# Nanobody variants against a carrier domain-containing protein

The target is a carrier domain-containing protein from Alphaproteobacteria.

Target sequence: MVGDGIDVETAVRGVLGDVLGLGDARTAALEPGTPLFGAMPELDSMAVAGLLTELEDRLGIIIDDDEVDGELLESFGALVAFAKAKVAKAA

Starting nanobody, numbered sequentially along the chain: QLQLVESGGGLVQAGGSMRLSCAASGSLISGVVGWHRQAPGKQRELVAAIFLKLTSYDDSVKGRFTISRDNTKNTVYLQMNSLKVEDTAVYYCARAHRRSPSELYWGQGTQVTVSS

Co-folded model of the target and the binder:
């Protein structure tokens, strides 16, 4: 998993908070079951593009457009699991 | 340079329907394409957007407007149903590649006027 000093869940939480402008309370309240795309008005199609680019930058990974589907953006937990897998491959 | 041309606007009665088209001079794949509108005296606002297979909508149009894309024609559509007078605006399409977002391209706009 992440052994390079980055907690992937913490990074994903931070990216979501920053990209969506959630503020500290809403950012801290994200849980594995928290629904994302379709449920959060801040996370529109344009925000998804920015989210993916920021995840690449903060985690040092590359996300191909063909890897992006509705399932990975279904919930906070799904996004974290996707990010963990990408980080593990890059390590 | 990518060029975007909107069409399909005009005058429509409240409750009616209209389909806008945004034809691109090149590929829209890997781009975020949005329909924006600007009513007189108001700021331009995002109405609907499409990125890959993902779509999103402003709350004021959910259930009435549908964005879609035809990649073989390099065209994005906005189907507008149950139109209201407050939908009156100039509608613009815009596209940005996600890894070059500062290269934002806009069309010239098409007027939609909804009469009561």
């Amino acid at each position: 998993m992440v052994g390079d000093g980055i907690d992937v869940e913490t990074a994903v939480r931070g990216v979501l908070g920053d990209v969506l402008g959630l503020g500290d309370a809403r950012t801290a309240a994200l849980e594995p079951g928290t629904p994302l795309f379709g449920a959060m008005p801040e996370l529109d199609s344009m925000a998804v593009a920015g989210l993916l680019t920021e995840l690449e930058d903060r985690l040092g990974i590359i996300i191909d457009d063909d890897e992006v589907d509705g399932e990975l953006l279904e919930s906070f937990g799904a996004l974290v699991a996707f990010a963990k897998a990408k980080v593990a491959k890059a390590a | 340079q990518l060029q975007l041309v909107e069409s399909g606007g005009g005058l429509v009665q409240a409750g009616g329907s209209m389909r806008l088209s945004c034809a691109a001079s090149g590929s829209l794949i890997s781009g975020v394409v949005g329909w924006h509108r600007q009513a007189p005296g108001k700021q331009r606002e995002l109405v609907a957007a499409i990125f890959l297979k993902l779509t999103s909508y402003d709350d004021s149009v959910k259930g009435r407007f549908t964005i879609s894309r035809d990649n073989t024609k390099n065209t994005v559509y906005l189907q507008m149903n149950s139109l209201k007078v407050e939908d009156t605006a100039v509608y613009y399409c815009a596209r940005a590649h996600r890894r070059s977002p500062s290269e934002l391209y806009w069309g010239q706009g098409t007027q939609v006027t909804v009469s009561s």

All structures and effects on binding described here are computed, and none has been tested experimentally.

## Round 1: T55I

Incorporating T55I is predicted to boost affinity greatly. In the binder's CDR2, Thr55 and Ile55 both only graze target Phe37 and Ser45, so direct contact does not explain the gain. Elsewhere, binder Leu46 picks up target Asp44 and binder Pro101 picks up target Ala49, while binder Phe51 and Arg98 shed contacts, suggesting a subtle reseating. This variant becomes the incumbent.

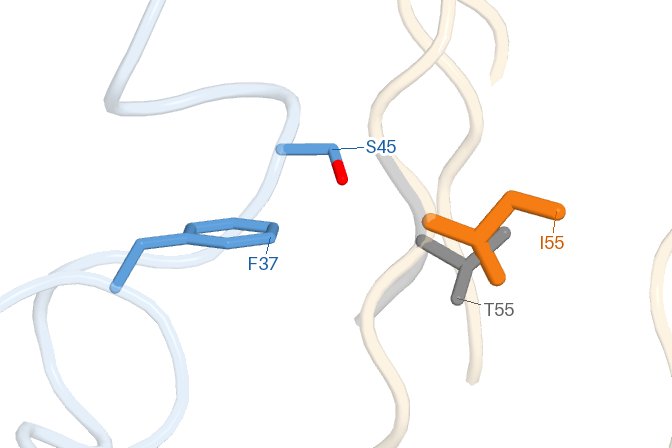
T55I beside target Phe37 and Ser45, with the old side chain gray, the new one orange and target residues blue. Throughout, dashed lines are the polar contacts of just the one model drawn; the text counts only contacts that most of the models share.

## Round 2: R99K

With R99K in place, the binder is expected to bind far worse than the incumbent. Its CDR3 residue Arg99 forms a salt bridge with target Glu56 and a hydrogen bond to the backbone of target Ile63. The lysine variant cannot be placed reliably, so positive charge alone seems insufficient.

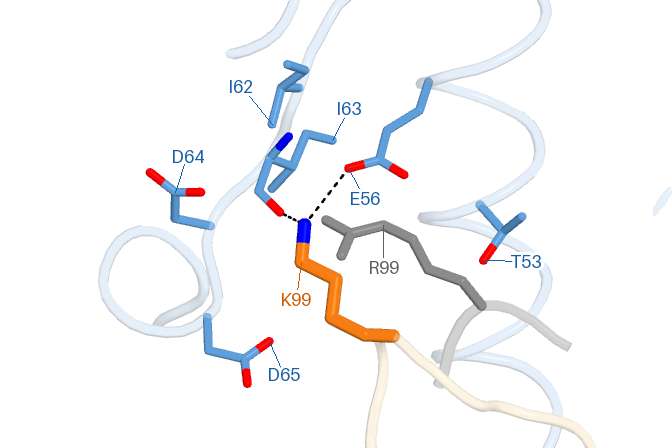
R99K with target Glu56, Ile63 and their neighbors.

## Round 3: A49Q

A49Q probably makes a much poorer binder, going by the prediction. Binder Ala49, in CDR2, lightly brushes target Ser45 and Met46. Glutamine presses against that serine, but binder Leu46 loses target Asp44 and Met46, and the backbone of binder Ser56 loses its hydrogen bond to target Ser45. Despite some new packing elsewhere, I suspect crowding.

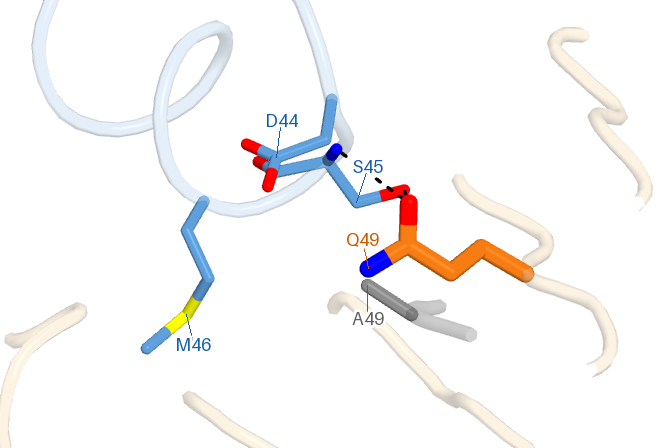
A49Q near target Asp44, Ser45 and Met46.

## Round 4: V32T and R99W

Together, V32T and R99W leave the modeled hold on the target far looser than the incumbent's. Binder Val32, in CDR1, rests against target Met46, and threonine would bring a hydroxyl to that greasy contact. Tryptophan meanwhile removes the charge that pairs with target Glu56. No dependable pose emerges, and the two effects cannot be separated.

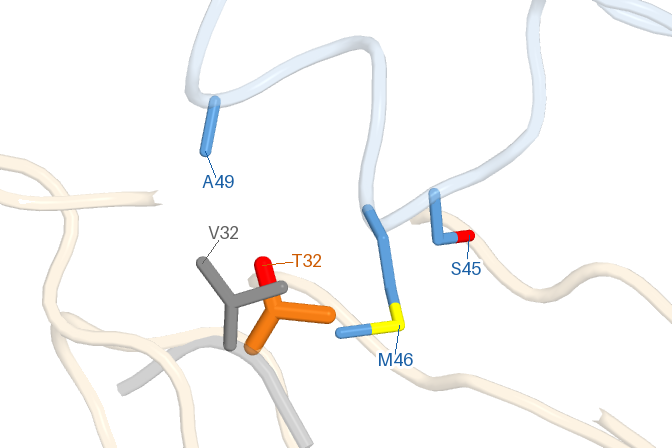
V32T with target Ser45, Met46 and Ala49.

## Round 5: A49T

Basically, A49T pushes predicted binding downward. Where alanine makes only glancing contact, threonine hydrogen-bonds to target Ser45 and leans on target Met46. However, the backbones of binder Leu54 and Ser56 lose their bonds to that serine, and binder Leu46 loses the methionine. As with glutamine, a larger side chain seems to gain contacts at its neighbors' expense.

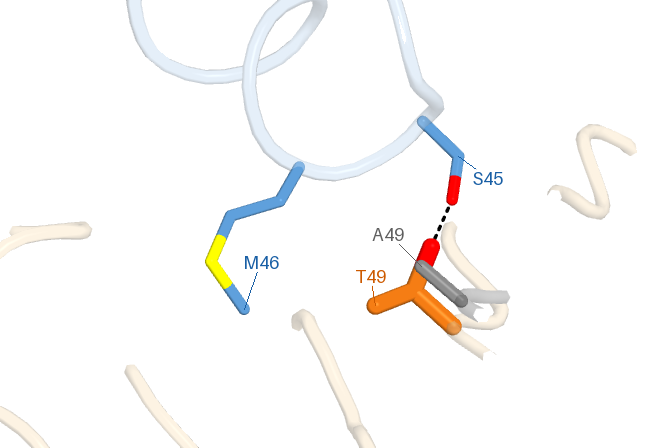
A49T beside target Ser45 and Met46.

## Round 6: L54M

Introducing L54M is predicted to reduce affinity sharply. Binder Leu54, in CDR2, lies against target Phe37, Val48 and Asp69, with its backbone bonded to target Ser45. Methionine keeps the first two and reaches target Leu73, but gives up the aspartate contact and the hydrogen bond. The longer, unbranched chain may seat this loop less well.

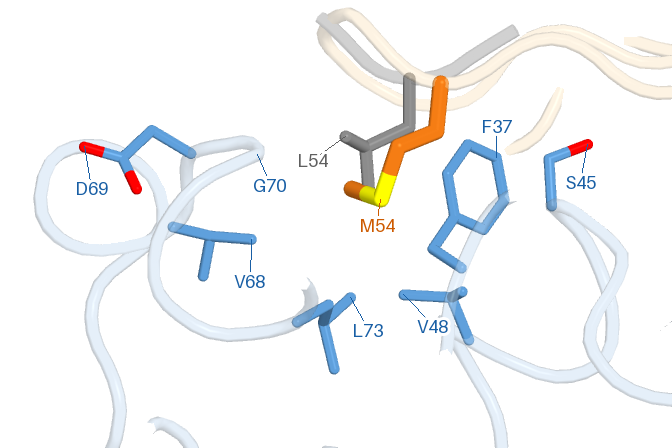
L54M among target Phe37, Ser45, Val48, Asp69 and Leu73.

## Round 7: V32S and F51Q

With V32S and F51Q in place, the binder is expected to bind much more weakly. Binder Val32 contacts target Met46, while binder Phe51, in CDR2, covers target Ser45, Val48 and Ala49. The variant has no trustworthy pose. Both replacements offer polar groups to a largely nonpolar helical surface, a plausible cause that I cannot pin on either alone.

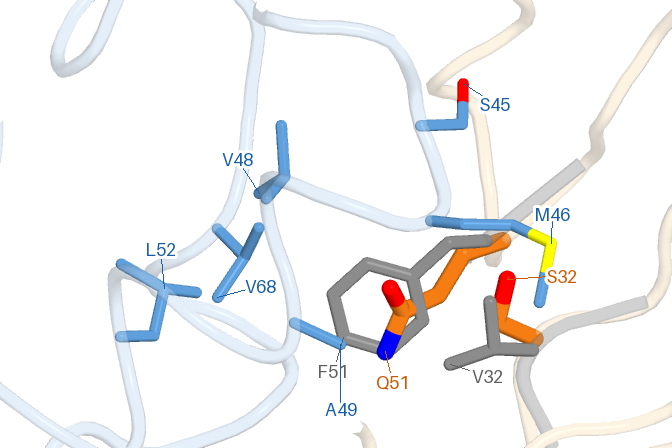
F51Q and V32S laid onto the earlier design's pose, near target Ser45, Met46, Val48 and Ala49.

## Round 8: I55L

I55L is modeled as a much poorer binder. Leucine, like isoleucine, only skims target Phe37 and Ser45. Binder Ser56 loses packing against target Ser45 and binder Pro101 loses target Ala49, while binder Phe51 gains target Leu52. These shifts hardly explain so large a drop. Since isoleucine beats both threonine and leucine, the position may need a side chain that is both nonpolar and beta-branched.

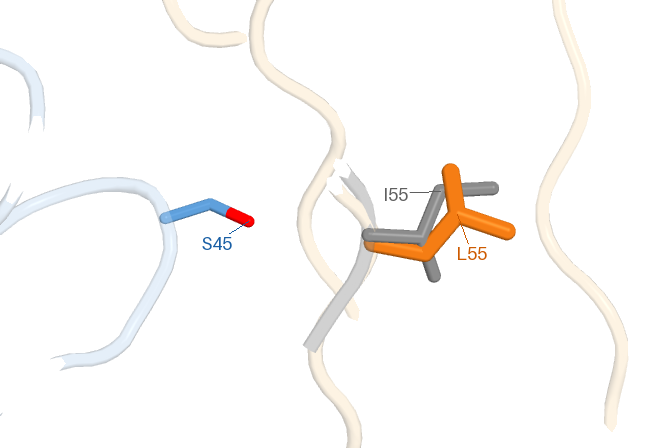
I55L next to target Ser45.

## Round 9: F51Y and R99I

F51Y with R99I leaves the predicted grip far looser than the incumbent's. Tyrosine adds a hydroxyl to the ring facing target Val48 and Ala49, and an isoleucine side chain cannot reproduce arginine's bonds to target Glu56 and Ile63. The binder's placement becomes uncertain. Losing the arginine could be enough, so this says little about tyrosine.

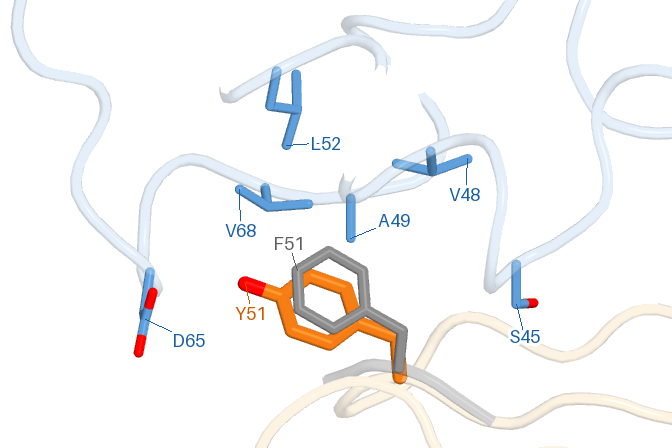
F51Y laid onto the earlier design's pose, with target Ser45, Val48, Ala49 and Leu52.

## Round 10: L54M and R98L

In short, L54M and R98L push computed binding steeply downward. Binder Arg98, in CDR3, makes salt bridges with target Glu56 and Asp65, bonds to the backbone of target Ile63, and uses its own backbone to engage target Thr53. Leucine offers no charge, and the variant finds no convincing pose. L54M is already costly alone, so leucine's share is unclear here.

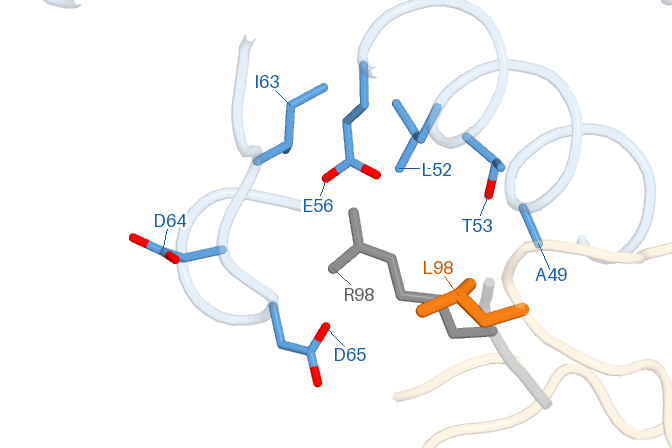
R98L laid onto the earlier design's pose, near target Thr53, Glu56, Ile63 and Asp65.

## Round 11: R99Y

Incorporating R99Y is predicted to reduce affinity. Tyrosine lies against target Glu56 and hydrogen-bonds to it, but arginine's salt bridge and its bond to the backbone of target Ile63 are gone. A long hydrogen-bond donor apparently does part of the job.

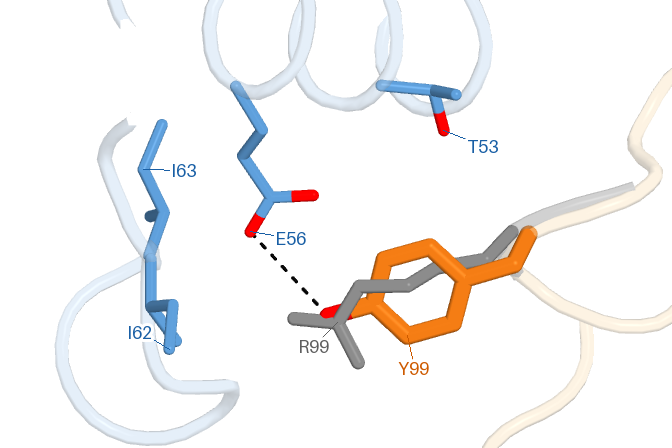
R99Y with target Thr53, Glu56, Ile62 and Ile63.

## Round 12: R98L

With only R98L in place, the binder is expected to bind far worse. The salt bridges to target Glu56 and Asp65 can no longer form, and the complex cannot be modeled with confidence. This isolates the leucine from round 10 and suggests that a hydrocarbon is a poor partner for this acidic patch.

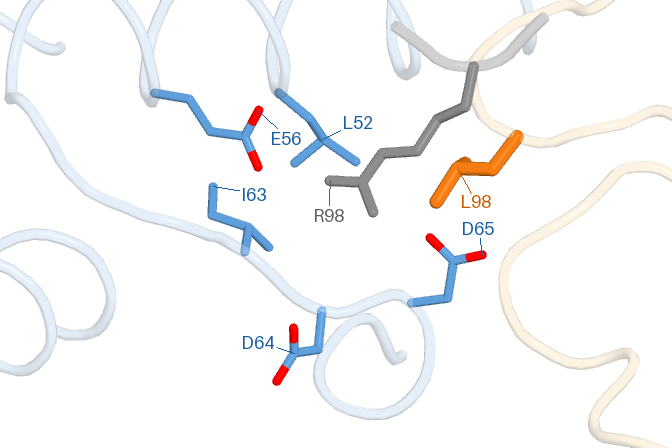
R98L near target Glu56, Ile63, Asp64 and Asp65.

## Round 13: F51L and L52I

F51L with L52I probably makes a better binder, according to the prediction. In CDR2, binder Leu51 keeps the ring's contacts with target Val48 and Ala49 but releases target Ser45. Binder Ile52 touches target Asp65 and Val68, as leucine did. Nearby, binder Val32 gains target Ala49, and binder Ser56 loses packing against target Ser45. The aliphatic pair may fit more comfortably, though neither replacement can take sole credit. Both join T55I in the new incumbent.

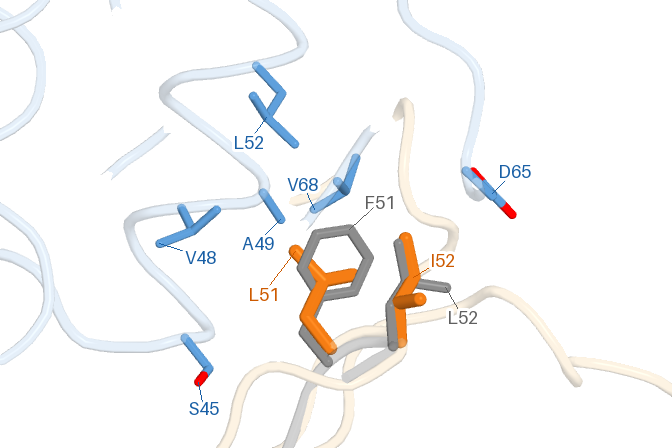
F51L and L52I with target Val48, Ala49, Asp65 and Val68.

## Round 14: R98Y and L104S

R98Y and L104S leave the modeled hold much looser than the new incumbent's. Tyrosine cannot supply arginine's salt bridges to target Glu56 and Asp65, and serine shortens a CDR3 side chain that just brushes target Met46. No reliable pose results. I suspect the missing arginine, but the replacements are not tested separately.

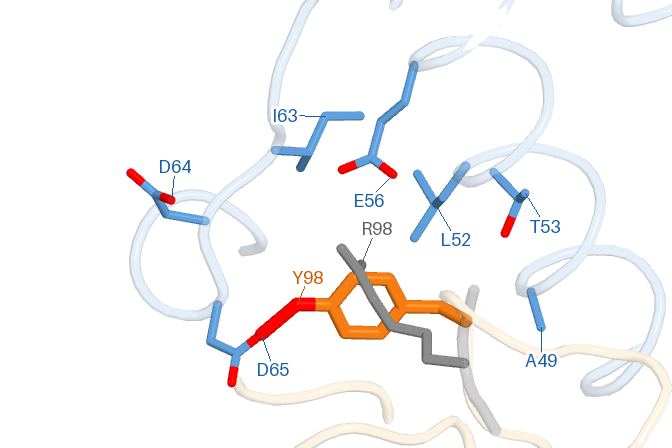
R98Y among target Thr53, Glu56, Ile63 and Asp65.

## Round 15: L54R

Put simply, L54R drives predicted binding far downward. Binder Leu54 now nestles against target Phe37, Val48, Val68 and Asp69, and the arginine variant has no well-defined placement. Despite the nearby aspartate, this patch is mostly hydrophobic, and burying a long, charged side chain there is probably expensive.

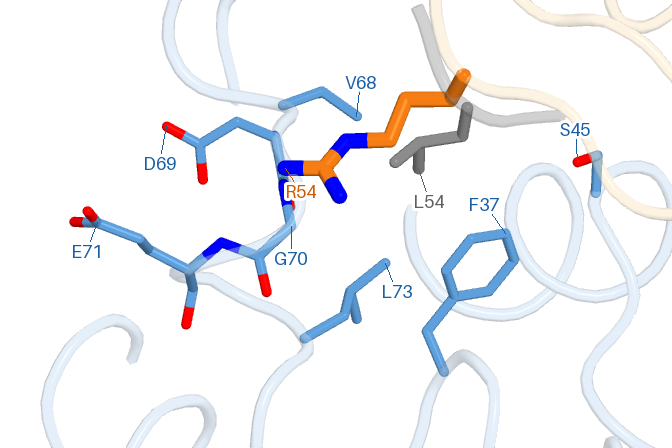
L54R laid onto the earlier design's pose, near target Phe37, Val68, Asp69 and Glu71.

## Round 16: R99S

Introducing R99S is expected to cut affinity severely. Serine is uncharged and presumably too short to reach arginine's partners, target Glu56 and the backbone of target Ile63. As with lysine, the binder's position on the target is left unresolved.

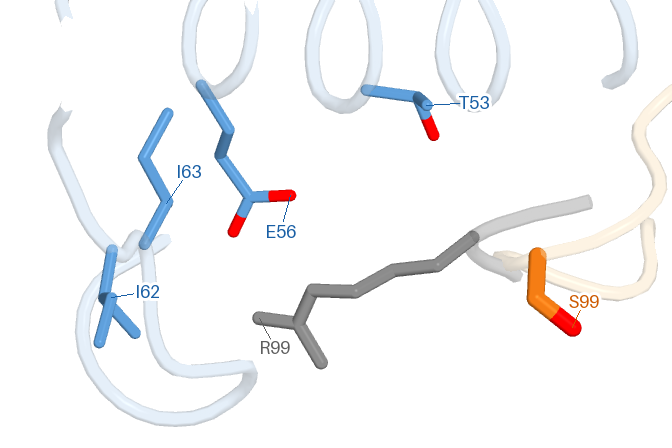
R99S with target Thr53, Glu56, Ile62 and Ile63.

## Round 17: R98I

With R98I in place, the binder is predicted to bind far more weakly. Isoleucine has nothing to offer the carboxylates of target Glu56 and Asp65, and no credible pose emerges. The agreement with leucine suggests that the trouble lies in losing arginine's polar head, however the hydrocarbon branches.

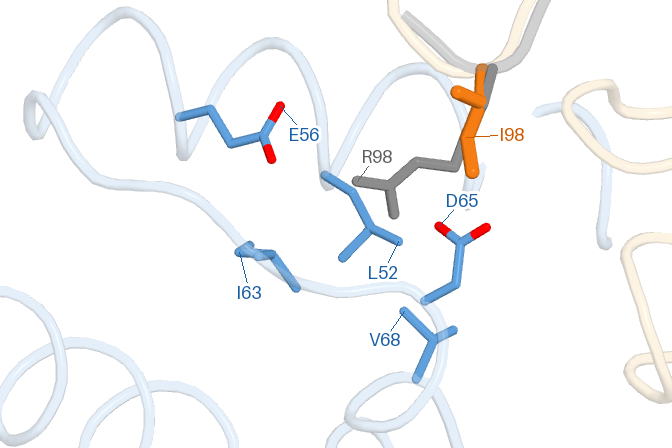
R98I laid onto the earlier design's pose, beside target Glu56, Ile63 and Asp65.

## Round 18: G31Y

G31Y comes out of the prediction as a probable improvement in binding. Neither glycine nor tyrosine at this CDR1 position makes steady contact with the target. However, binder Ser30 gains a hydrogen bond to target Asp65 and binder Leu104 settles against target Met46, while binder Arg98 loses its salt bridge to target Glu56. My inference is that replacing a flexible glycine steadies the loop. The incumbent now carries G31Y too.

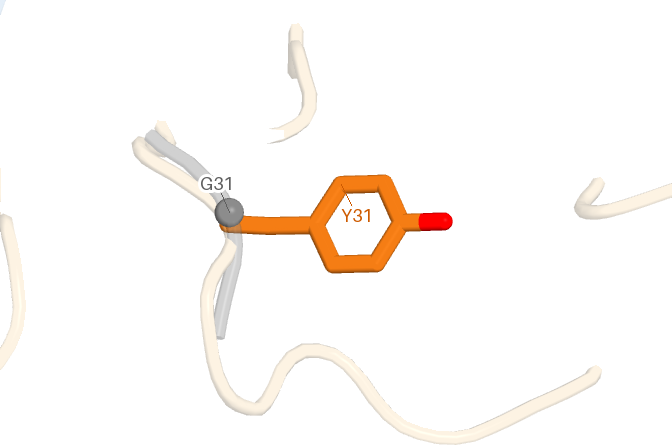
G31Y, with no target residue close enough to be drawn.

## Round 19: R98Q and L104Y

R98Q and L104Y leave the computed hold far looser than the incumbent's. Glutamine can donate hydrogen bonds but cannot replace the salt bridge to target Asp65, and tyrosine adds bulk where binder Leu104 meets target Met46. The variant cannot be positioned reliably, and either replacement could contribute.

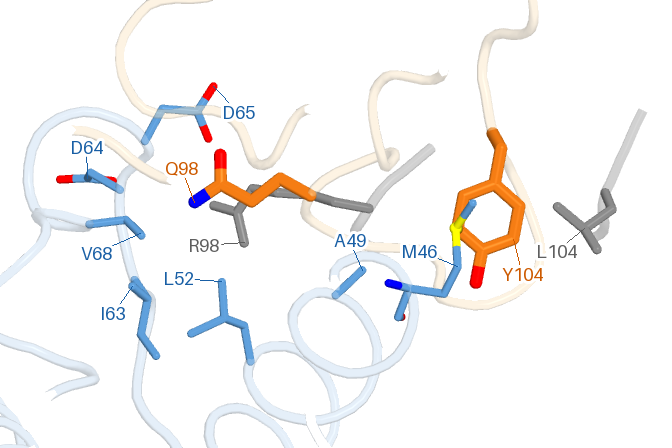
R98Q and L104Y with target Met46, Ala49, Ile63 and Asp65.

## The best design and what the target favors

The best design in the series carries G31Y, F51L, L52I and T55I. Its modeled interface is confident, and it is predicted to bind far better than the start.

Final sequence: QLQLVESGGGLVQAGGSMRLSCAASGSLISYVVGWHRQAPGKQRELVAAILIKLISYDDSVKGRFTISRDNTKNTVYLQMNSLKVEDTAVYYCARAHRRSPSELYWGQGTQVTVSS

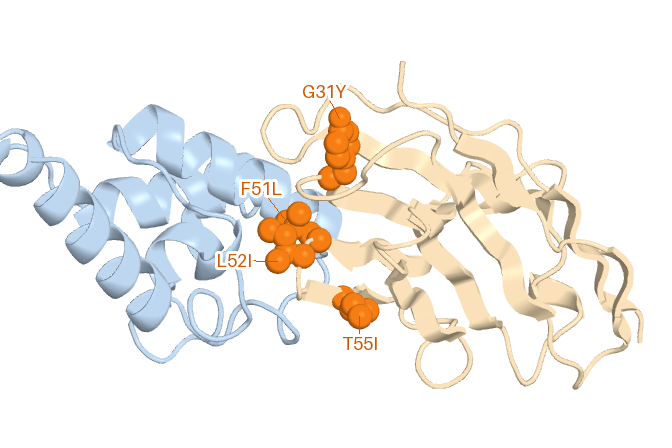
The whole final complex, with the target pale blue, the binder pale orange and side chains that differ from the start as orange spheres.

The predictions favor arginine at binder positions 98 and 99, facing target Asp65 and Glu56 respectively, with both bonded to the backbone of target Ile63. Every variant lacking either arginine fares worse, even with lysine at 99.

They also favor branched aliphatic side chains over the target's hydrophobic surface. Binder Val32, Leu104 and framework Leu46 gather around target Met46, while binder Leu51, Ile52 and Leu54 cover target Phe37, Val48, Ala49 and Val68. Binder position 49 does best as a small alanine, probably leaving room for the hydrogen bonds that tie binder Ala49, Leu54 and Ser56 to target Ser45. Binder Ile55 and Tyr31 are preferred despite little or no direct contact, perhaps because they shape the loops.

On these predictions, the things to avoid in the binder are giving up either arginine, enlarging position 49, putting methionine or arginine at 54, and treating leucine as equivalent to isoleucine at 55. Polar side chains at 32 and 51 also look unpromising, although they appear only in paired replacements.